# Nanobody variants against a tail terminator protein

The nanobody covered a surface of the tail terminator built mostly from beta strands and adjoining loops, where a cluster of arginines lay beside nonpolar side chains and exposed backbone. All structures and effects on binding described here came from computation, not experiment.

Target sequence: MTTDPILFPDPQRATRDALRATLPAYGIDADVTMSRPSHTPGVPLARPHIRVRTGTPTRDTPASASALVRLTVFDRDEGAAMALAAKVEAILLAEASSSDVRSFGPVSGPVPGTDQDTGEPIALVTVQARLRPRHLRKE

Starting nanobody: EVQLVESGGGLVQPGGSLTLSCAASGFTFSIDLMAWYRQAPGKKRELVAYILDEGITVYMKSVKGRFTISRDNAKNSVYLQMNSLRAEDTAVYYCAAMVDFSPLDYWGQGTLVTVSS

This is the structural model for those sequences.
């Protein structure tokens, strides 16, 4: 039985950082952010963009938590967005981990969609991030 | 108390148009996703379309290009514009909502759309 308070990292930042650390090894040159891409409507993105959004972490125990992660993949067309989304899902499920994230689990594979404001094609992937606990220690 | 109330269903001829509305009330958190589902007689309930609070839309294949989902975040409302209606679109249409990435746990009672001569 532990008496240390347990804190979990921000799943949104943690997932962004895990993707940034992992994707280059697979030759994926994409922007990974927590916000929409900034670009001129009607002009193709110079680079693919992956937006990370997450829900509030849910604790199963005082020392274990997970969060749902939604990835929105922007690319020049639907085929490109769907292909990139499939690769990103596979990479996350197979090996993405960090000091903040223990593992990612499957929830929903790539689904094509559209950004209503710009008309741009996107692909959505949902995974579950299993977060690593951090013990708060008195100083 | 959380409620979703659909409106706008009715009888319409093939090729016609109809707008469904759904108003959400009683939510203490922002609604992440609002969706329309439908259930035809003898069939399973199926997703028609959904829209995220950030404006990302997803449509089932058979309605893409004919139906348009939109939302008004200030009113917590979602709309479904249905054009070029077919007999196959006859169903009870349900509004649904997701809060904080939870499974879709909030459902309206449905509104009937009948497409027939």
């Amino acid at each position: 039985m532990t008496t240390d308070p347990i804190l979990f990292p921000d799943p949104q930042r943690a997932t962004r950082d895990a993707l940034r650390a992992t994707l280059p090894a697979y030759g994926i040159d994409a922007d990974v952010t927590m916000s929409r891409p900034s670009h001129t409507p009607g002009v193709p993105l110079a680079r693919p963009h992956i937006r990370v959004r997450t829900g509030t972490p849910t604790r199963d125990t005082p020392a274990s938590a997970s969060a749902l992660v939604r990835l929105t993949v922007f690319d020049r067309d639907e085929g490109a967005a769907m292909a990139l989304a499939a690769k990103v899902e596979a990479i996350l499920l197979a090996e993405a981990s960090s000091s903040d994230v223990r593992s990612f689990g499957p929830v929903s594979g790539p689904v094509p969609g559209t950004d209503q404001d710009t008309g741009e094609p996107i692909a959505l992937v949902t995974v579950q991030a299993r977060l690593r606990p951090r013990h708060l220690r008195k100083e | 108390e959380v409620q979703l109330v659909e409106s706008g269903g009715g009888l319409v001829q093939p090729g016609g148009s109809l707008t469904l509305s759904c108003a959400a009330s009683g939510f203490t958190f922002s609604i992440d996703l609002m969706a329309w589902y439908r259930q035809a007689p003898g069939k399973k309930r199926e997703l028609v379309a959904y829209i995220l609070d950030e404006g990302i839309t997803v449509y089932m294949k058979s309605v893409k290009g004919r139906f348009t989902i939109s939302r008004d975040n200030a009113k917590n409302s979602v709309y479904l514009q249905m054009n070029s209606l077919r007999a196959e679109d006859t169903a009870v249409y349900y509004c649904a909502a997701m809060v904080d990435f939870s499974p879709l746990d909030y459902w309206g009672q449905g509104t009937l759309v009948t497409v027939s001569s």

Residues were numbered sequentially along each chain, not by an antibody scheme. Each variant was made from, and compared with, the baseline, meaning the best design up to that point.

## The CDR2 turn

The first variant combined G55A and I56Y. Binder Gly55 had shared a backbone hydrogen bond with target Gln116, while Ile56 had rested against target Asp115, Ile122 and Leu124. The pair was computed to be strongly unfavorable, and no reliable bound structure emerged. The turn may have needed glycine's backbone freedom, or tyrosine may have been too large for the site.

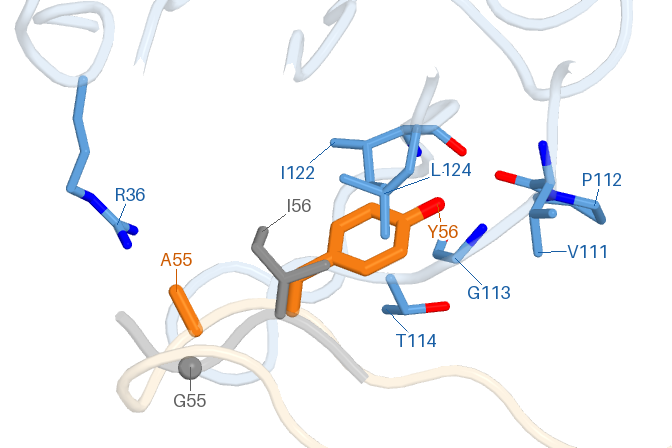
G55A and I56Y are laid onto the baseline pose, with old side chains in gray, new ones in orange, and target residues, including Thr114, Ile122 and Leu124, in blue. Dashes in these pictures mark polar contacts in a single prediction; the text follows the consensus of the predictions, so the two can differ.

Next came E54D with G55V, again replacing the glycine bonded to target Gln116. Binder Glu54 had formed salt bridges with target Arg51, Arg53 and Arg70, and its backbone had bonded to target Arg36. This variant was expected to be a much weaker binder. It could not be placed with confidence, perhaps because aspartate had less reach or branched valine strained the turn.

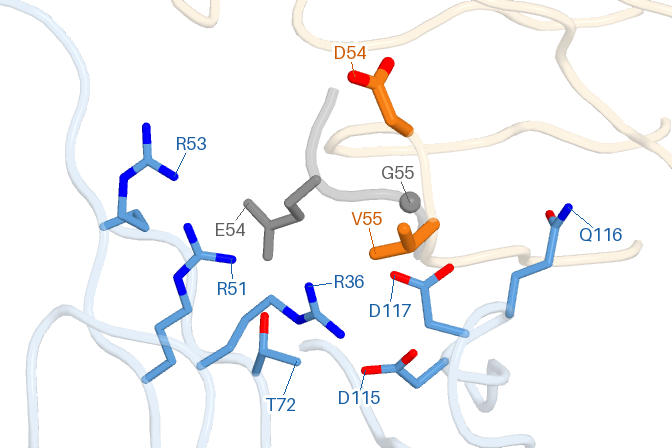
E54D and G55V are shown with target Arg36, Arg51, Arg53 and Gln116.

## Nonpolar contacts of CDR3 and CDR2

F29S was paired with F101I. Binder Phe29, in CDR1, had made no lasting target contact, whereas Phe101, in CDR3, had lain across target Arg53, Thr54, Gly55, Leu68 and Arg70. The swaps were predicted to improve binding, and both entered the baseline. Ile101 kept those neighbors except target Gly55, which binder Asp100 now touched, and binder Val58 lost contact with target Val111. A smaller nonpolar group may have fitted better against the arginine stems, although its effect was not separated from that of F29S.

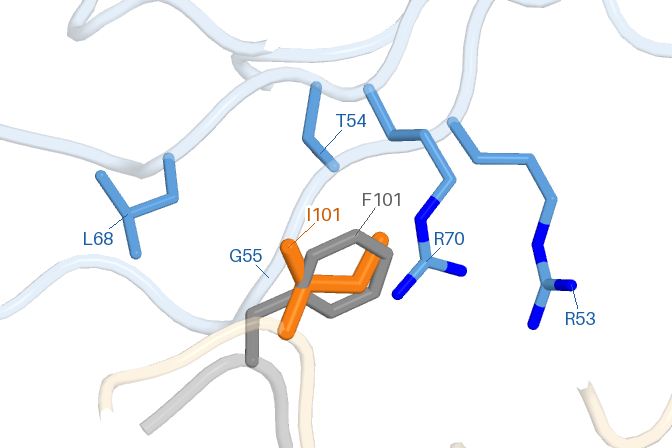
F101I is shown with target Arg53, Thr54, Gly55, Leu68 and Arg70.

I56F and S102F replaced the isoleucine beside target Asp115, Ile122 and Leu124 and a serine that had grazed target Leu68. The result was a far poorer predicted binder, with no dependable pose. As with tyrosine, a ring at binder position 56 may have been too bulky, though Phe102 could also have interfered.

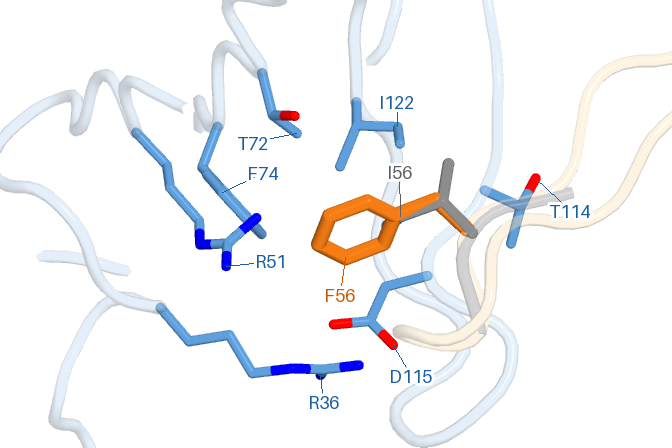
I56F is shown with target Thr72, Phe74, Asp115 and Ile122.

E54W and I101H followed. In this baseline, binder Glu54 had paired with target Arg51 and Arg53, and Ile101 had touched target Arg53, Thr54, Leu68 and Arg70. The combination was predicted to impair binding severely. No convincing complex was modelled; losing the negative charge and setting a polar ring among arginines were both plausible causes.

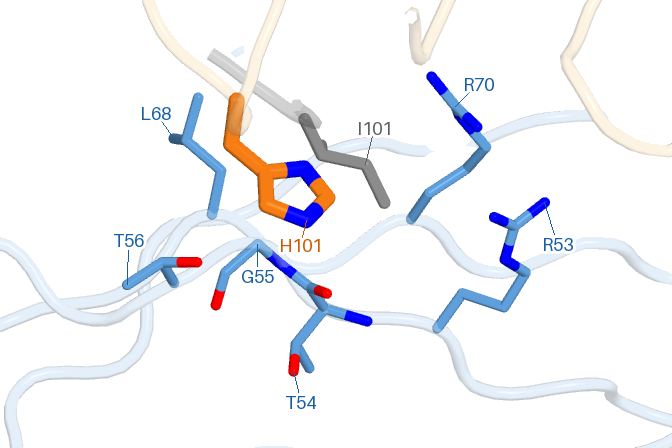
I101H is overlaid on the baseline pose beside target Arg53, Leu68 and Arg70.

I56S and P103F exchanged the isoleucine lying against target Asp115, Ile122 and Leu124 and a proline that had brushed target Leu68. They were computed to be highly unfavorable, leaving the binding mode uncertain. Serine probably gave up nonpolar packing, suggesting that binder position 56 needed a hydrophobic group of moderate size, but P103F may have contributed.

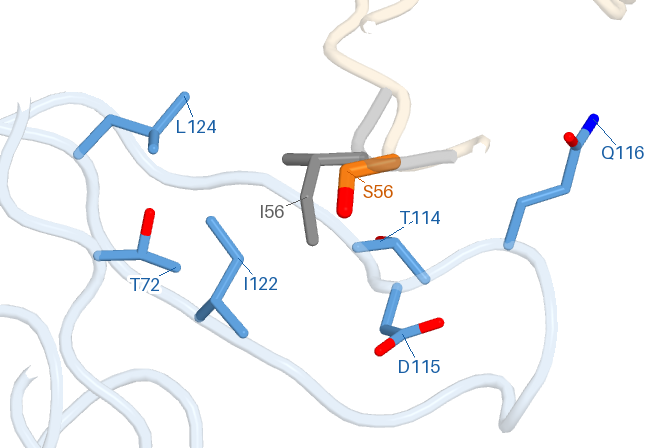
I56S is overlaid on the baseline pose near target Asp115, Ile122 and Leu124.

## The CDR2 strand beside target Leu124

Y50F and L52P altered binder Tyr50, which had leaned on target Leu124, and Leu52, which had leaned on target Arg70. The variant was expected to be a far weaker binder and had no trustworthy pose. Proline lacks a backbone NH and could have distorted the strand, a more drastic change than removing a hydroxyl.

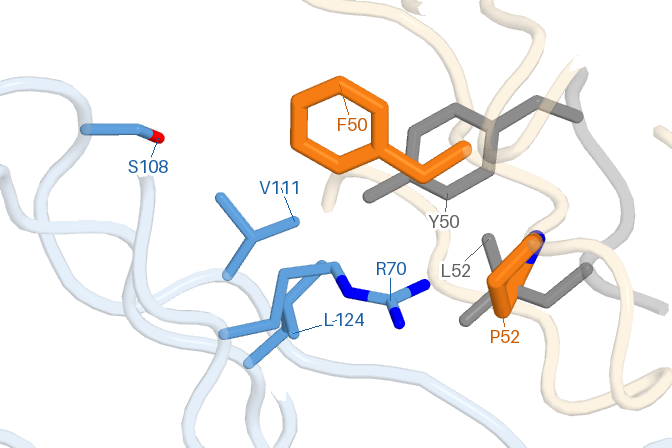
Y50F and L52P are shown with target Arg70, Val111 and Leu124.

Y50F was then combined with P103L, changing the tyrosine on target Leu124 and the proline at the edge of target Leu68. This gave a better predicted binder, and both swaps were carried forward. Phe50 still met target Leu124, Leu103 made no persistent contact, and binder Ile101 lost touch with target Leu68. These contacts did not explain the gain, but the tolerance of Phe50 pointed to L52P as the preceding variant's likely problem.

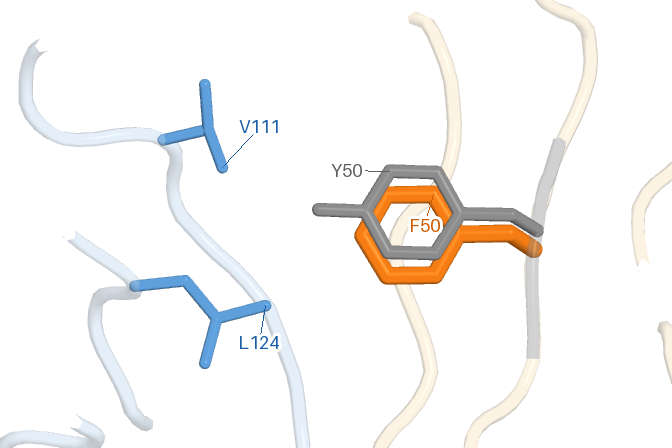
Y50F is shown with target Val111 and Leu124.

## The arginine cluster and neighboring backbone

L33E and E54D replaced a leucine in slight contact with target Arg70 and the glutamate bridging target Arg51 and Arg53. They were predicted to impair binding. Asp54 kept the salt bridge to target Arg51 and the backbone bond to target Arg36 but lost Arg53, while Glu33 only skimmed target Arg70. The shorter aspartate apparently could not span the arginines, and the added acid found no partner. That a pose survived here suggested G55V had contributed to the larger predicted loss earlier.

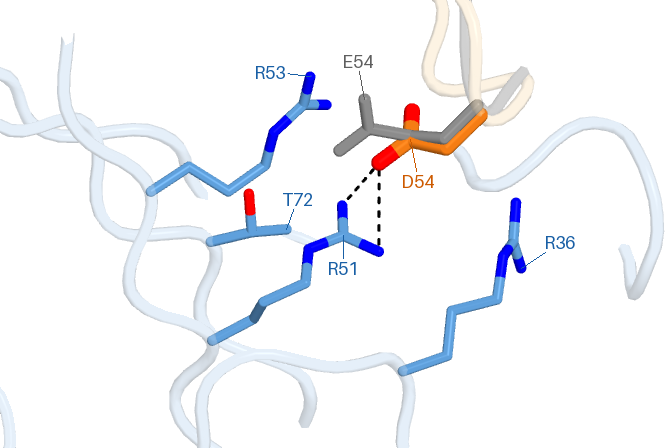
E54D is shown with target Arg36, Arg51, Arg53 and Thr72.

Another variant carried T57E and S102N. Binder Thr57 had bonded to the backbone of target Thr114 through its own backbone and hydroxyl and had touched target Gln116; Ser102 had just reached target Leu68. The pair was computed to be unfavorable. Glu57 retained the backbone pairing and rested on target Thr114 and Gln116, and Asn102 settled against target Leu68. The extra packing may not have repaid the lost hydroxyl bond.

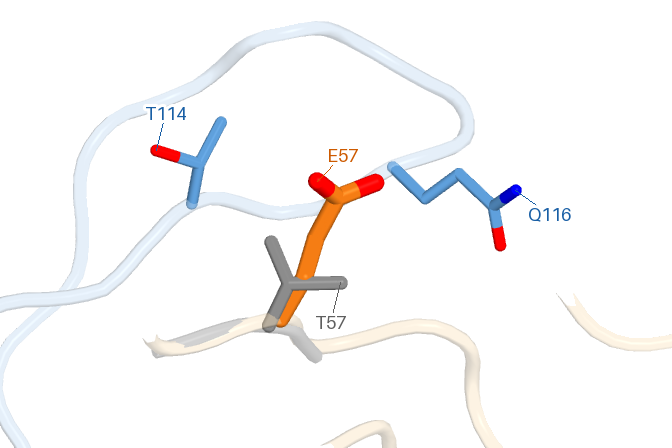
T57E is shown with target Thr114 and Gln116.

I51N and I101N put amides in place of binder Ile51, marginally in contact with target Gln116, and Ile101, seated on target Arg53, Thr54 and Arg70. The variant was a much poorer predicted binder, without a well-defined complex. Asn101 may have been too polar for that seat, or Asn51 may have loosened the nanobody's own packing beneath CDR2.

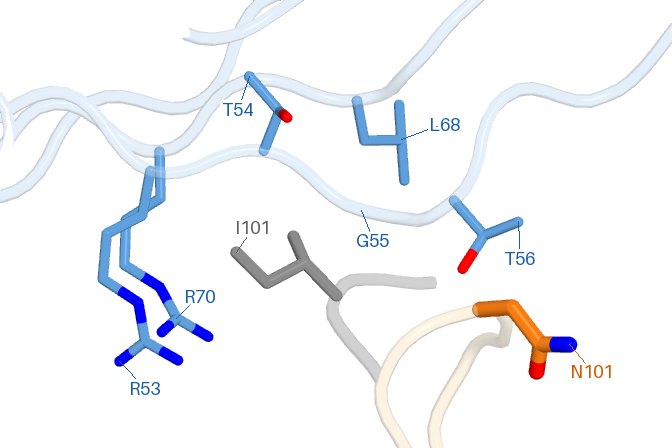
I101N is laid onto the baseline pose by target Arg53, Thr54 and Arg70.

E54Q and D100L each exchanged an acid for a neutral residue. Binder Glu54 had engaged target Arg36, Arg51 and Arg53; Asp100 had touched target Gly55 and hydrogen-bonded to the backbone and side chain of target Thr56. The swaps were predicted to impair binding greatly, and no pose was reliable. Glutamine cannot form salt bridges and leucine's side chain cannot accept hydrogen bonds, so either could have been responsible.

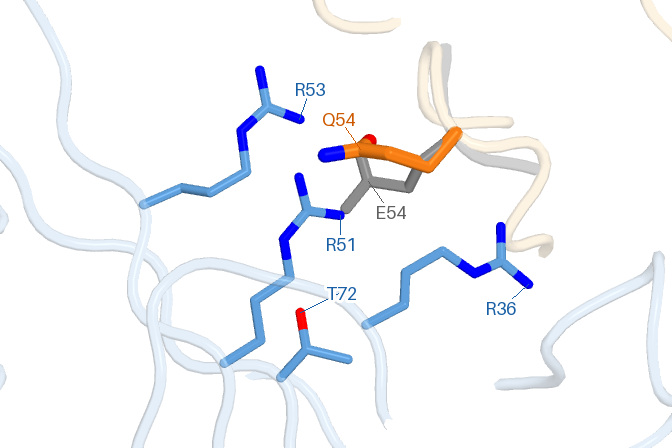
E54Q is laid onto the baseline pose among target Arg36, Arg51 and Arg53.

## CDR3 and its surroundings

I51S and S102M changed residues that had only brushed target Gln116 and Leu68, respectively. The variant was expected to be a weaker binder. Ser51 had no steady contact and Met102 stayed peripheral. Elsewhere, binder Glu54 gained packing against target Arg51, but binder Asp53 lost its salt bridge to target Arg53, possibly because CDR2 had shifted.

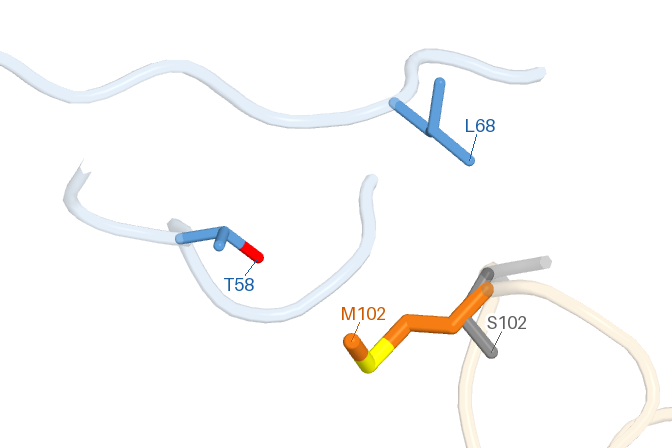
S102M is shown with target Thr58 and Leu68.

E54W returned alongside I101Y, replacing the glutamate paired with target Arg51 and Arg53 and the isoleucine on target Arg53, Thr54 and Arg70. This was computed to be very unfavorable, with no credible bound arrangement. Since phenylalanine had been accommodated at binder position 101, the shared E54W seemed the likelier cause, though tyrosine was not cleared.

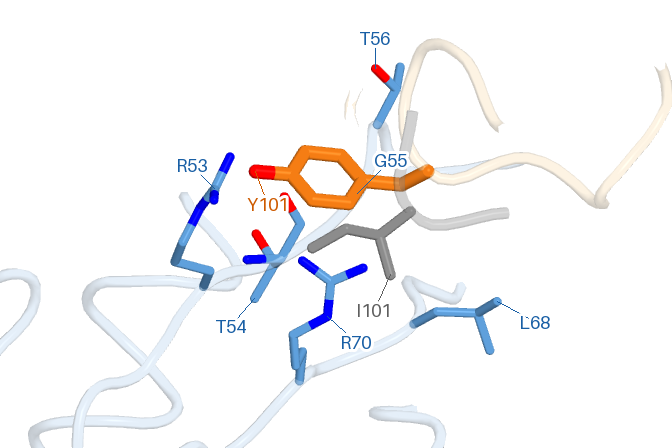
I101Y is overlaid on the baseline pose with target Arg53, Thr54, Leu68 and Arg70.

M98R and V99P changed CDR3 residues that had made no sustained target contact. They were predicted to improve binding and joined the baseline. Neither new residue made steady contact either, but binder Glu54 regained its salt bridge to target Arg70, Ile101 again met target Leu68, and Ser102 bonded to the backbone of target Thr56. The effect was probably indirect, perhaps through a better-positioned loop, and could not be assigned to either swap alone.

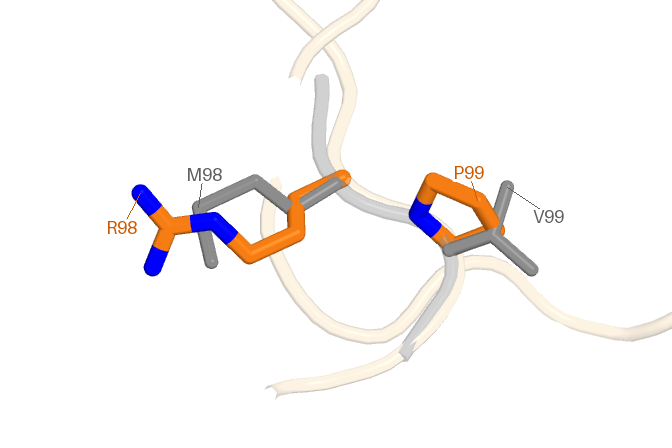
M98R and V99P are shown, with no target residue near enough to draw.

F50L and D100W replaced the ring on target Leu124 and the aspartate held against target Gly55 and Thr56. The outcome was a far poorer predicted binder that could not be confidently positioned. Tryptophan probably could not reproduce the aspartate's hydrogen bonds, and leucine may have covered target Leu124 less well.

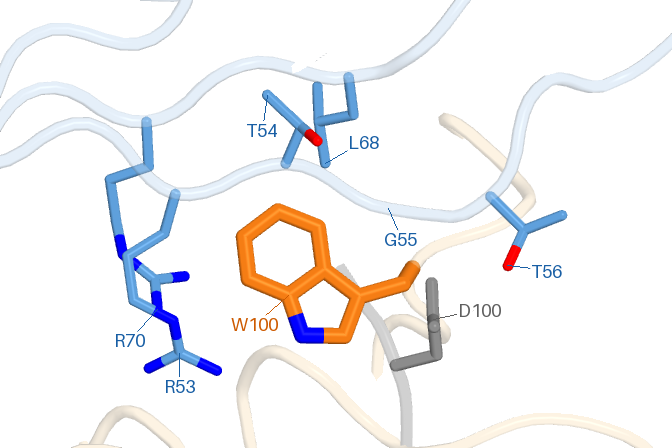
D100W is shown with target Arg53, Gly55, Thr56 and Leu68.

## The whole interface

The best design carried F29S, Y50F, M98R, V99P, F101I and P103L, and was expected to be a much stronger binder than the starting nanobody. Its interface was modelled with confidence.

Final nanobody: EVQLVESGGGLVQPGGSLTLSCAASGFTSSIDLMAWYRQAPGKKRELVAFILDEGITVYMKSVKGRFTISRDNAKNSVYLQMNSLRAEDTAVYYCAARPDISLLDYWGQGTLVTVSS

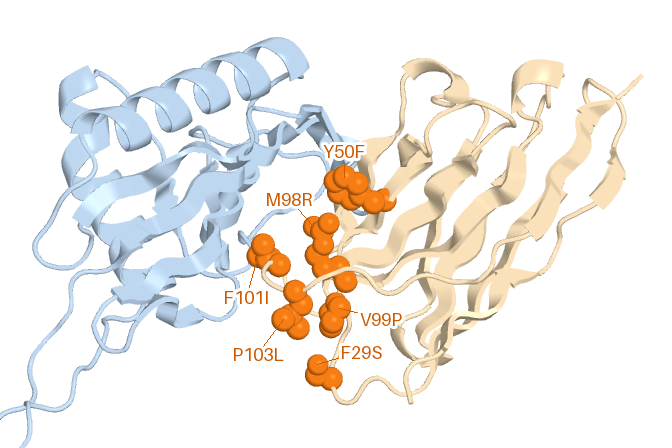
The final complex is shown with the target in pale blue, the binder in pale orange, and side chains differing from the start as orange spheres.

Because swaps came in pairs, preferences at single positions remained inferences. The predictions favored binder acids facing the target's arginines: Asp32 at Arg70, Asp53 at Arg53, and the longer Glu54 spanning Arg51, Arg53 and Arg70. They also favored binder Gly55 and Thr57 for backbone pairing with target Gln116 and Thr114, and binder Asp100 and a small Ser102 for hydrogen bonds to target Thr56. In the framework, Lys64 paired with target Glu78.

For packing, the predictions favored binder Phe50 on target Leu124, Leu52 on target Arg70, and medium-sized nonpolar isoleucines at binder positions 56 and 101. They disfavored variants that shortened or neutralized binder Glu54, enlarged Gly55, put proline at 52, made 56 aromatic or small, made 51 or 101 polar, or gave up Asp100. The predicted gains preserved the acids and the CDR2 turn while trimming aromatic contacts or changing residues just outside the interface.